The starting design is an antibody Fv that finds no dependable position on its target, a phage protein. Every structure and binding effect described here is computed, and none is measured.

Target sequence: MGIGTDEWVEILTLDQLRYARDQMDKKIKTAEAQPKRCVWRVCRGGLAEENYREEDFEKAAEHLVRIFKEHFIEEAKAFVDHHYGTLRFEREIPHISVELATQFEYDNEWFPAET

Starting design: VH: EVKLHQSGAELVNPGASVKISCKAPGYKNVSYYLEWVKQRPGHGLEWIGEIVTGNGNTNYNEKFKDKATFTADTSSNTAYMQLSSLTSDDSAVYYCAKRYFHYWGQGTTVTVSS VL: DIELTQSPSSMYASLGERVTITCKASQDIGKSLNWFQQKPGKSPKTLIYHADSLDDGVPSRFSGSGSGQDYSLIISSLEFEDMGIYYCLQKYKYPFTFGGGTKLELK

Computed backbone of the complex, before any changes:
Amino acid sequence: MGIGTDEWVEILTLDQLRYARDQMDKKIKTAEAQPKRCVWRVCRGGLAEENYREEDFEKAAEHLVRIFKEHFIEEAKAFVDHHYGTLRFEREIPHISVELATQFEYDNEWFPAET
Amino acid sequence: EVKLHQSGAELVNPGASVKISCKAPGYKNVSYYLEWVKQRPGHGLEWIGEIVTGNGNTNYNEKFKDKATFTADTSSNTAYMQLSSLTSDDSAVYYCAKRYFHYWGQGTTVTVSS
Amino acid sequence: DIELTQSPSSMYASLGERVTITCKASQDIGKSLNWFQQKPGKSPKTLIYHADSLDDGVPSRFSGSGSGQDYSLIISSLEFEDMGIYYCLQKYKYPFTFGGGTKLELK
């Protein structure tokens, strides 16, 4: 017999509801206090092509350079020719963005073991 | 170190279809261009086309547009190429690779019996 | 389609020799050219990207040069493990196209 979240909430007393909320708040606060690590995201056109570990910033930077050499320059040339020399890259310029992750998220969500 | 893993060899009858998988390492929220390449003995390498895994956008070499169909499953980081209406000319090794061709799959041999 | 013509189609060379393989494009491809090595039974391995940039983990004896339509792969001092087939690839325009390959054999 399973109990859903809305089923569970409907059968509890007010005191039980307050206790459950307080326990959830404690767990959330503990999780938020964990040390965090950086994830370097190499992005192009609103999409991340690859995520890099905190210690691999140099690899992320090299990836960004490859995008500019092989992909971005060609797109810039095509756009400029089409629009009388106007560059359209201001919205989608390739870049590196940062995400912060707990060690658990890092090991299990961002960089899970290879299968 | 960073390798794409492809499905195993296929022996198939003429006129049948085959679906080749290409699995990337499990990375969160990534989208990249995945390239498909054909290699036949004595015919070198041919680019079949590509798919952007995050949104499903495709570019096909016109030569293969009626032969190959690309799909991707972002939840499993797996891309697929289906080859239809197989003939002996489709017997080849098929590779997947990321767009910059820095990471290649190990190849999948398809043999179409005559 | 952009054609890539590799020369020679095959060659013999001795250990320690300087080897040059060329790739000529049918039009200007803006250095959007990669070089690959393929050994028997293996997938291709990238050596050079963007005409002259060495890929990670590739020995420094490999180099690339060229612009416009004319590109070269150079092995400064041939080693035994360098035997195999070498391909160029242009990524300037769809469809992407490969050169016909150059088979490099030990003399």

Binder residues carry H: (heavy chain) or L: (light chain), and target residues have no prefix. Numbering runs sequentially along each chain and follows no antibody convention. Each candidate is made from, and compared with, the best design so far, called the incumbent.

## Candidate 1

Q: Would H:G26T, H:Y27R and L:N34Y hurt how this binder sticks to the target?

A: No, they are predicted to help, and all three carry forward. The binder now has a defined pose. In CDR-H1, H:Arg27 forms salt bridges with Glu50 and Glu114, while H:Thr26 makes no lasting contact. In CDR-L1, L:Tyr34 hydrogen-bonds to Glu70. A positive charge and a hydroxyl plausibly suit these acidic partners, but this candidate cannot apportion the credit.

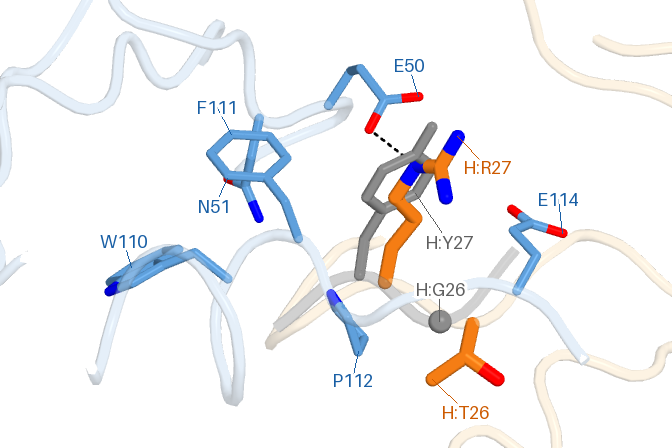
H:Y27R and H:G26T near Glu50, Phe111 and Glu114, with old side chains gray, new ones orange and target residues blue. In every panel, a dashed line is a polar contact in that particular model; the discussion ignores those that don't recur across predictions.

## Candidate 2

Q: Which label fits H:V30N, H:S31A and H:Y100T: beneficial, detrimental or neutral?

A: Strongly detrimental, by prediction, leaving no reliable pose. In the incumbent, H:Val30 rests against Glu49 and Glu50, while H:Ser31 touches Leu47 and pairs backbones with Ala48. H:Tyr100, in CDR-H3, lies against Glu49, Arg66, Ile67 and Glu70. Threonine may be too short to span that surface, though any of the three could be responsible.

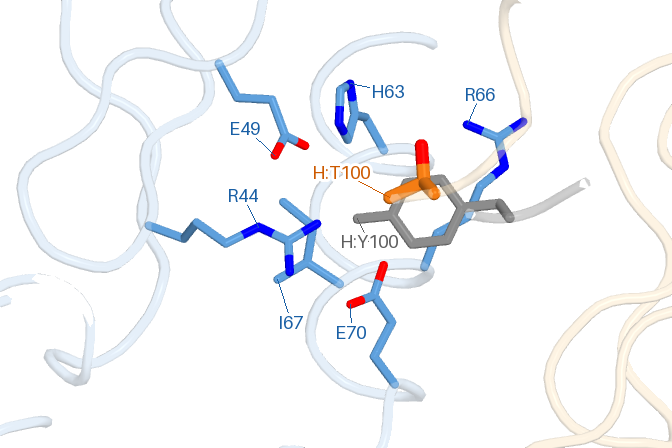
H:Y100T among Glu49, Arg66, Ile67 and Glu70.

## Candidate 3

Q: Gain, loss or no change from H:R27Y?

A: A predicted loss. Restoring tyrosine trades the salt bridges to Glu50 and Glu114 for contact with Phe111, and neighboring H:Lys28 stops packing against Glu109. This isolated substitution suggests that arginine's charge pairing is worth more here than aromatic packing.

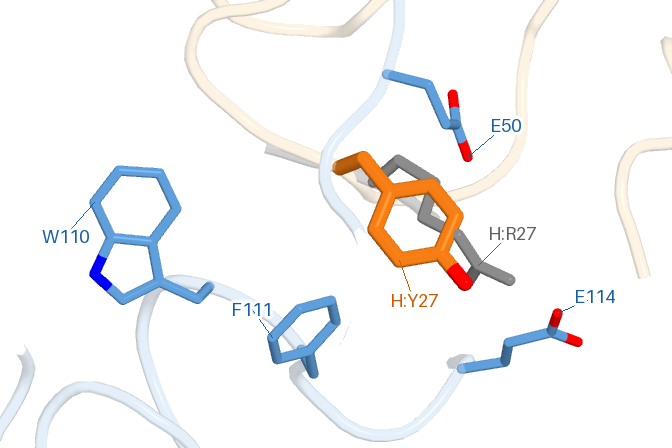
H:R27Y beside Glu50, Phe111 and Glu114.

## Candidate 4

Q: Are H:K28A, H:V30H and L:Y49E likely to make the binder stickier?

A: No, it is predicted to be far less sticky, with no settled position. Alanine cannot reproduce H:Lys28's salt bridge to Glu109 or its reach to Trp110, and histidine adds bulk beside Glu49 and Glu50. The framework residue L:Tyr49 hydrogen-bonds to Glu62, which a glutamate might repel. These possible causes remain entangled.

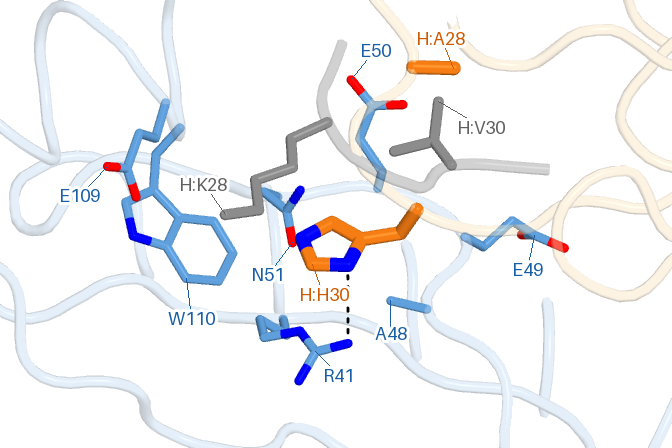
H:V30H and H:K28A near Glu49, Glu50, Glu109 and Trp110.

## Candidate 5

Q: What do L:Y49D, L:D55P and L:K91L do to the strength of the complex?

A: They are predicted to weaken it, and the pose becomes uncertain. The incumbent has salt bridges from L:Asp55 in CDR-L2 to Arg66 and from L:Lys91 in CDR-L3 to Glu70. Neither proline nor leucine can form one. Aspartate also lacks the ring that L:Tyr49 lays against Arg66 and Lys69, so the hold on this helix probably loosens.

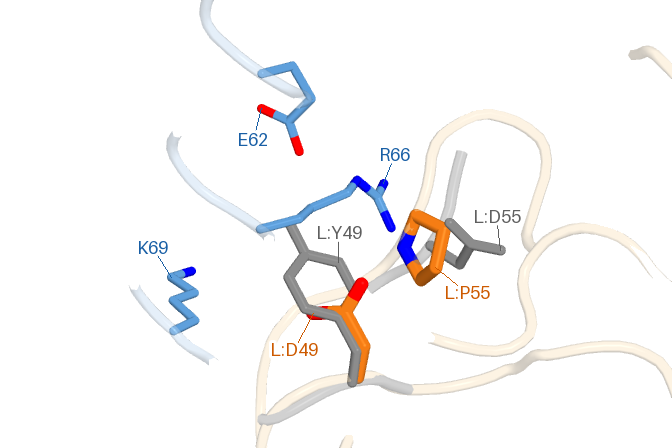
L:Y49D and L:D55P overlaid on the earlier pose, near Glu62, Arg66 and Lys69.

## Candidate 6

Q: Would H:R27Y with L:K93S hurt binding?

A: Yes, the pair is predicted to hurt. The binder shifts, and H:Tyr27 only grazes Glu109 and Trp110, whereas arginine pairs with Glu50 and Glu114. Neither L:Lys93 nor its replacement steadily touches the target, making the lost salt bridges the likelier cause.

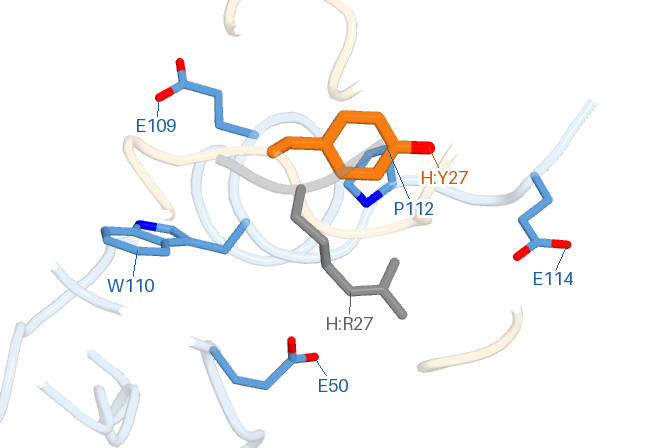
H:R27Y with Glu50, Glu109, Trp110 and Glu114.

## Candidate 7

Q: Is H:V30L with H:Y100F beneficial, detrimental or neutral?

A: Detrimental, by a large predicted margin. Both substitutions look conservative, yet no trustworthy pose remains. Leucine may crowd valine's spot against Glu49 and Glu50, or the hydroxyl of H:Tyr100 may matter among its charged neighbors, Glu49, Arg66 and Glu70.

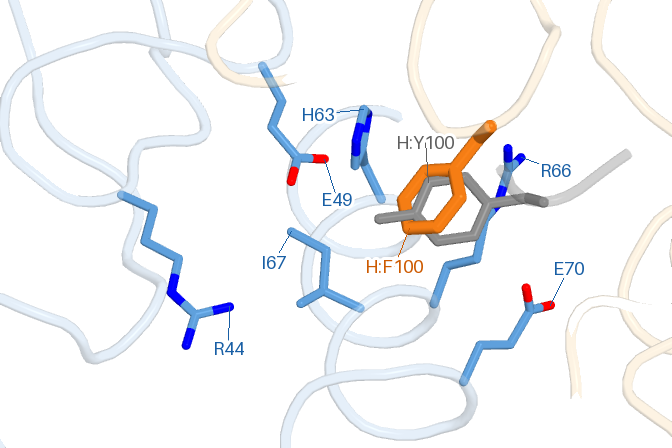
H:Y100F amid Glu49, Arg66, Ile67 and Glu70.

## Candidate 8

Q: Gain, loss or no change from H:Y100R, L:Y49F and L:D55G?

A: A large predicted loss, with the binder's placement unresolved. All three original residues contact Arg66. The new arginine could repel it, while glycine removes its salt-bridge partner. Phenylalanine also lacks the hydroxyl for a hydrogen bond to Glu62.

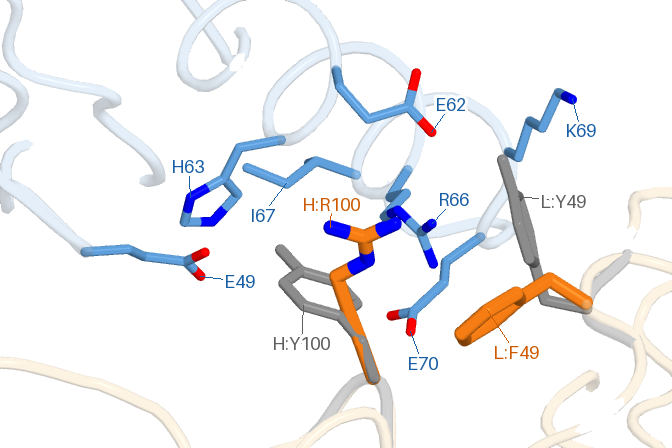
H:Y100R and L:Y49F overlaid on the earlier pose, near Glu62, Arg66 and Glu70.

## Candidate 9

Q: Is H:V30I likely to make the binder stickier?

A: No, less sticky is the prediction. Valine nestles against Glu49 and Glu50, but isoleucine keeps no stable contact, and the binder moves. The two differ by just one carbon, which suggests little spare room against this target strand.

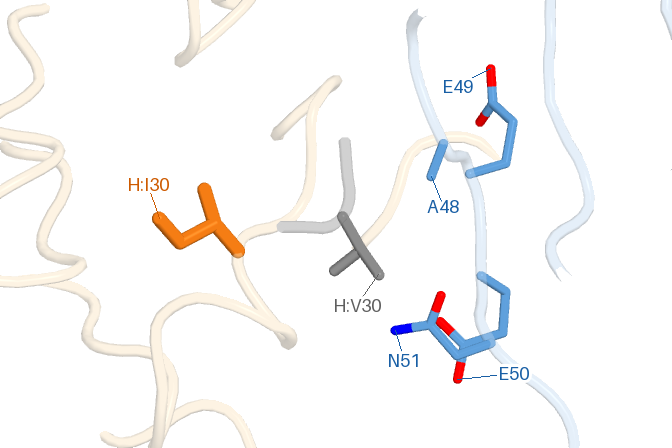
H:V30I beside Ala48, Glu49, Glu50 and Asn51.

## Candidate 10

Q: What does L:S53Y do to the strength of the complex?

A: Nothing notable is predicted, so serine stays. Both residues hydrogen-bond from CDR-L2 to Lys69, and tyrosine also leans on it. Extra contact with a flexible lysine may simply be worth little.

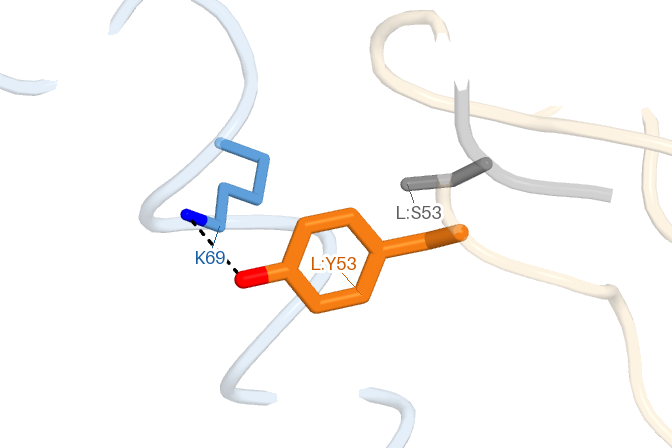
L:S53Y next to Lys69.

## Candidate 11

Q: Would H:R27K with H:Y33K hurt binding?

A: Yes, it is predicted to hurt badly, and no clear pose survives. H:Lys27 keeps the charge that suits Glu50 and Glu114 but lacks arginine's broad hydrogen-bonding group. H:Tyr33, in CDR-H1, rests on Arg44, where lysine could meet repulsion. Either substitution, or both, may be at fault.

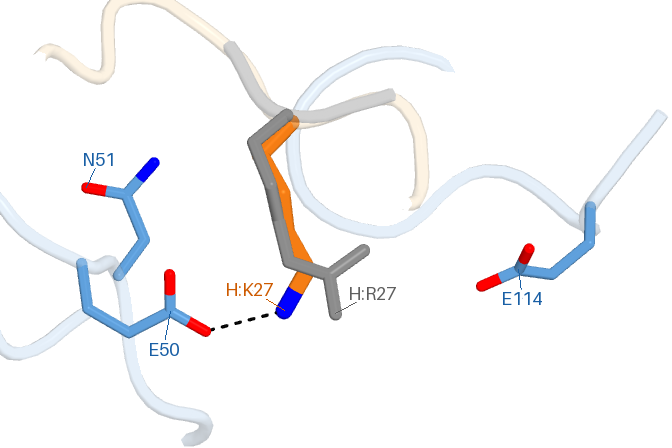
H:R27K near Glu50, Asn51 and Glu114.

## Candidate 12

Q: Which label fits H:K28R: beneficial, detrimental or neutral?

A: Neutral, by prediction, so lysine stays. Arginine preserves the salt bridge to Glu109, the packing against Trp110 and the backbone hydrogen bond to Asn51. Either long, positive side chain seems to serve.

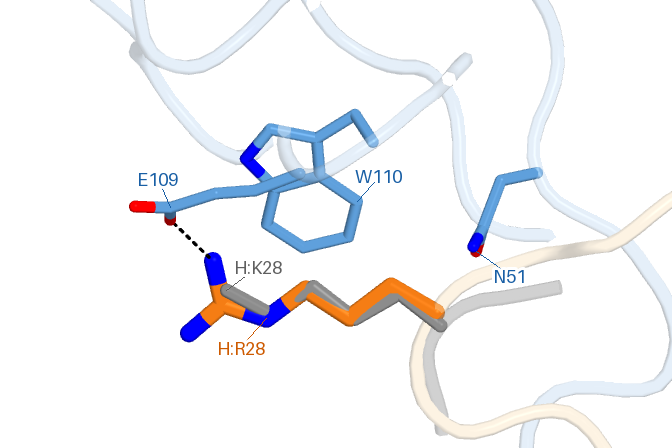
H:K28R with Asn51, Glu109 and Trp110.

## Candidate 13

Q: Gain, loss or no change from H:S31N and L:Y92T?

A: A predicted loss. H:Asn31 retains serine's contacts with Leu47 and Ala48. In CDR-L3, threonine gives up L:Tyr92's faint touch on Glu74, while elsewhere L:Tyr49 gains packing against Glu62. These small differences do not explain the result.

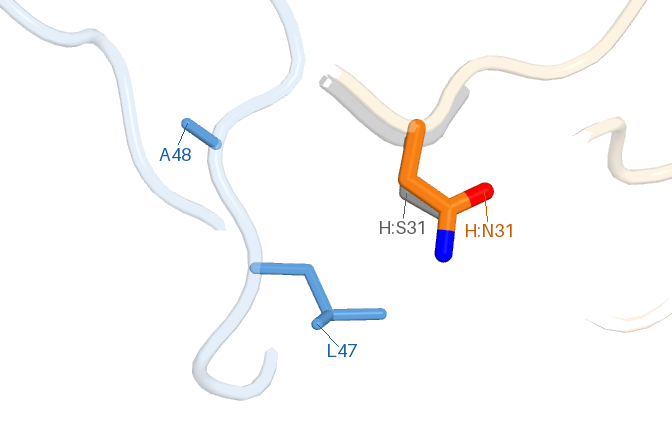
H:S31N beside Leu47 and Ala48.

## Candidate 14

Q: Are H:V30R, H:H102Q and L:Y92W likely to make the binder stickier?

A: No, it is expected to be much less sticky, and it lacks a definite pose. Arginine's charge suits Glu49 and Glu50, but its size may not suit valine's niche. Glutamine may disturb the hydrogen bond from H:His102, in CDR-H3, to Arg66. Tryptophan replaces a tyrosine that only brushes Glu74.

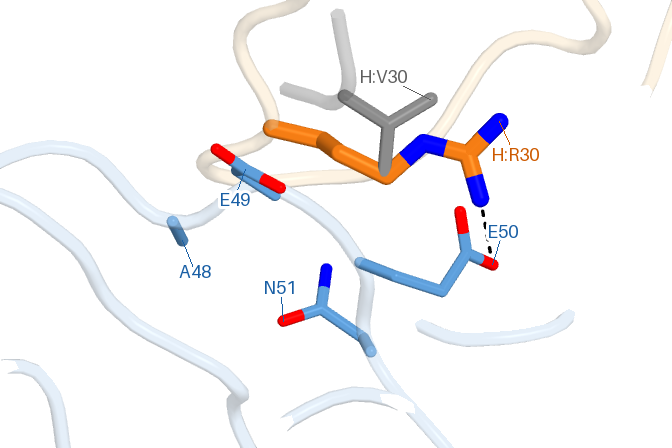
H:V30R near Ala48, Glu49, Glu50 and Asn51.

## Candidate 15

Q: What do H:N29D and H:R99H do to the strength of the complex?

A: They are predicted to strengthen it, and both join the incumbent. H:Asp29 keeps asparagine's backbone hydrogen bond to Arg41. In CDR-H3, H:Arg99 pairs with Glu70 but sits near the like-charged Arg44, whereas histidine hydrogen-bonds to Glu49's backbone and fits against Glu49 and His63.

As the binder shifts, H:Tyr32 meets Glu49, and H:His102 and L:Tyr49 reach Glu70. Meanwhile, H:Lys28 loses its salt bridge to Glu109, and H:Tyr100 leaves Arg66 and Ile67. Relief of charge repulsion may explain the net gain, though neither substitution is tested alone.

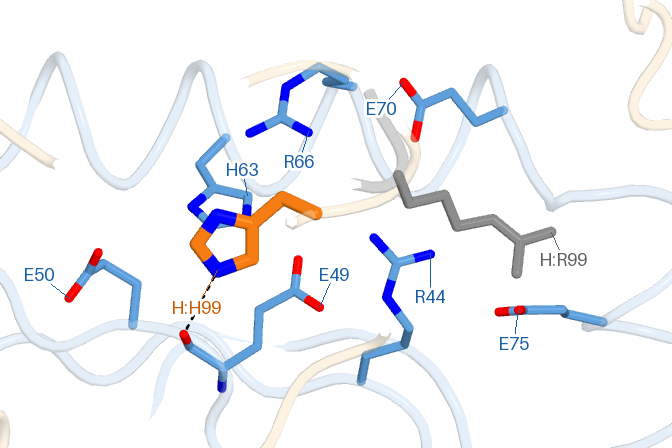
H:R99H among Arg44, Glu49, His63 and Glu70.

## Candidate 16

Q: Would L:F96W hurt binding?

A: No, it is expected to help, and it carries forward. Neither ring at this CDR-L3 position steadily contacts the target. Elsewhere, H:Lys28 regains its salt bridge to Glu109, H:His99 hydrogen-bonds to Glu50 in place of Glu49's backbone, and H:Tyr100 gains a hydrogen bond to Glu49. H:Tyr100's packing against Arg44 and H:His102's bond to Glu70 disappear. The larger ring may act indirectly, by adjusting how CDR-H3 sits.

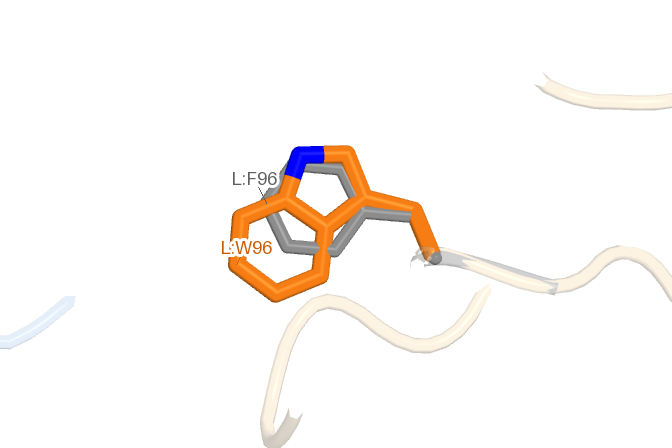
L:F96W with the earlier binder overlaid on the new pose and no target residue close enough to draw.

## Candidate 17

Q: Gain, loss or no change from H:R27Y and L:D55S?

A: A large predicted loss, without a dependable pose. The substitutions remove the charges behind two salt bridges, H:Arg27 to Glu50 and L:Asp55 to Arg66. Losing an anchor on each chain may explain the severity.

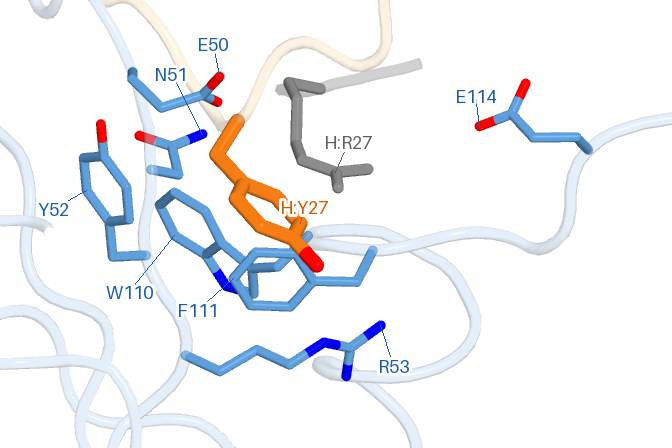
H:R27Y overlaid on the earlier pose, near Glu50, Phe111 and Glu114.

## Candidate 18

Q: Is H:R27Y alone likely to make the current incumbent stickier?

A: No, it is predicted to be less sticky. Tyrosine keeps the contact with Phe111 and lies against Glu50, but cannot form arginine's salt bridge. Filling the space is apparently not enough.

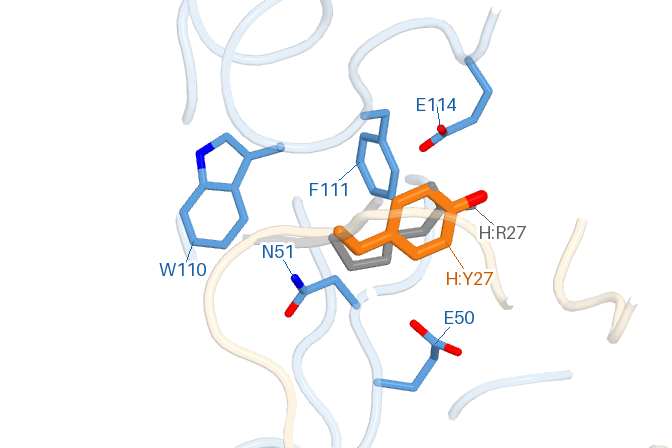
H:R27Y alongside Glu50, Trp110 and Phe111.

## The resulting design

Candidate 16 is the best overall, carrying H:G26T, H:Y27R, H:N29D, H:R99H, L:N34Y and L:F96W. Its predicted binding is far better than the starting design's, although its modelled interface is only moderately certain.

Final design: VH: EVKLHQSGAELVNPGASVKISCKAPTRKDVSYYLEWVKQRPGHGLEWIGEIVTGNGNTNYNEKFKDKATFTADTSSNTAYMQLSSLTSDDSAVYYCAKHYFHYWGQGTTVTVSS VL: DIELTQSPSSMYASLGERVTITCKASQDIGKSLYWFQQKPGKSPKTLIYHADSLDDGVPSRFSGSGSGQDYSLIISSLEFEDMGIYYCLQKYKYPWTFGGGTKLELK

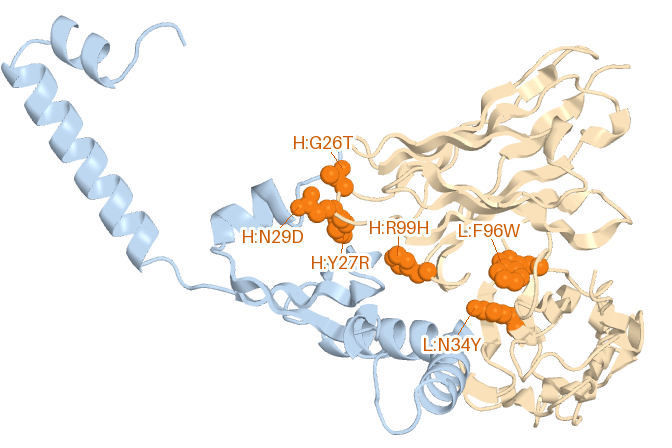
The whole final complex, with the target pale blue, the binder pale orange and side chains that differ from the start as orange spheres.

## What the target wants

In CDR-H1, the predictions favor H:Arg27 facing Glu50 and a long positive side chain, H:Lys28 or H:Arg28, facing Glu109 and Trp110. Compact H:Val30 fits against the target strand, while H:Ser31 pairs with its backbone. In CDR-H3, they favor hydrogen-bonding rings: H:His99 at Glu50, H:His102 at Glu49's helical neighbor Arg66, and H:Tyr100, which in the final model spans Glu49, Arg66, Ile67 and Glu70.

The favored light chain matches the target helix's charges, with L:Asp55 at Arg66 and L:Lys91 at Glu70. L:Tyr34 and L:Tyr49 add aromatic contacts there, and L:Trp96 appears to help from behind the interface.

The predictions argue most directly against tyrosine in place of H:Arg27 and extra bulk at H:Val30. Less directly, since those substitutions come in groups, they also discourage replacing H:Tyr100, removing salt bridges, or setting positive side chains beside Arg44 or Arg66.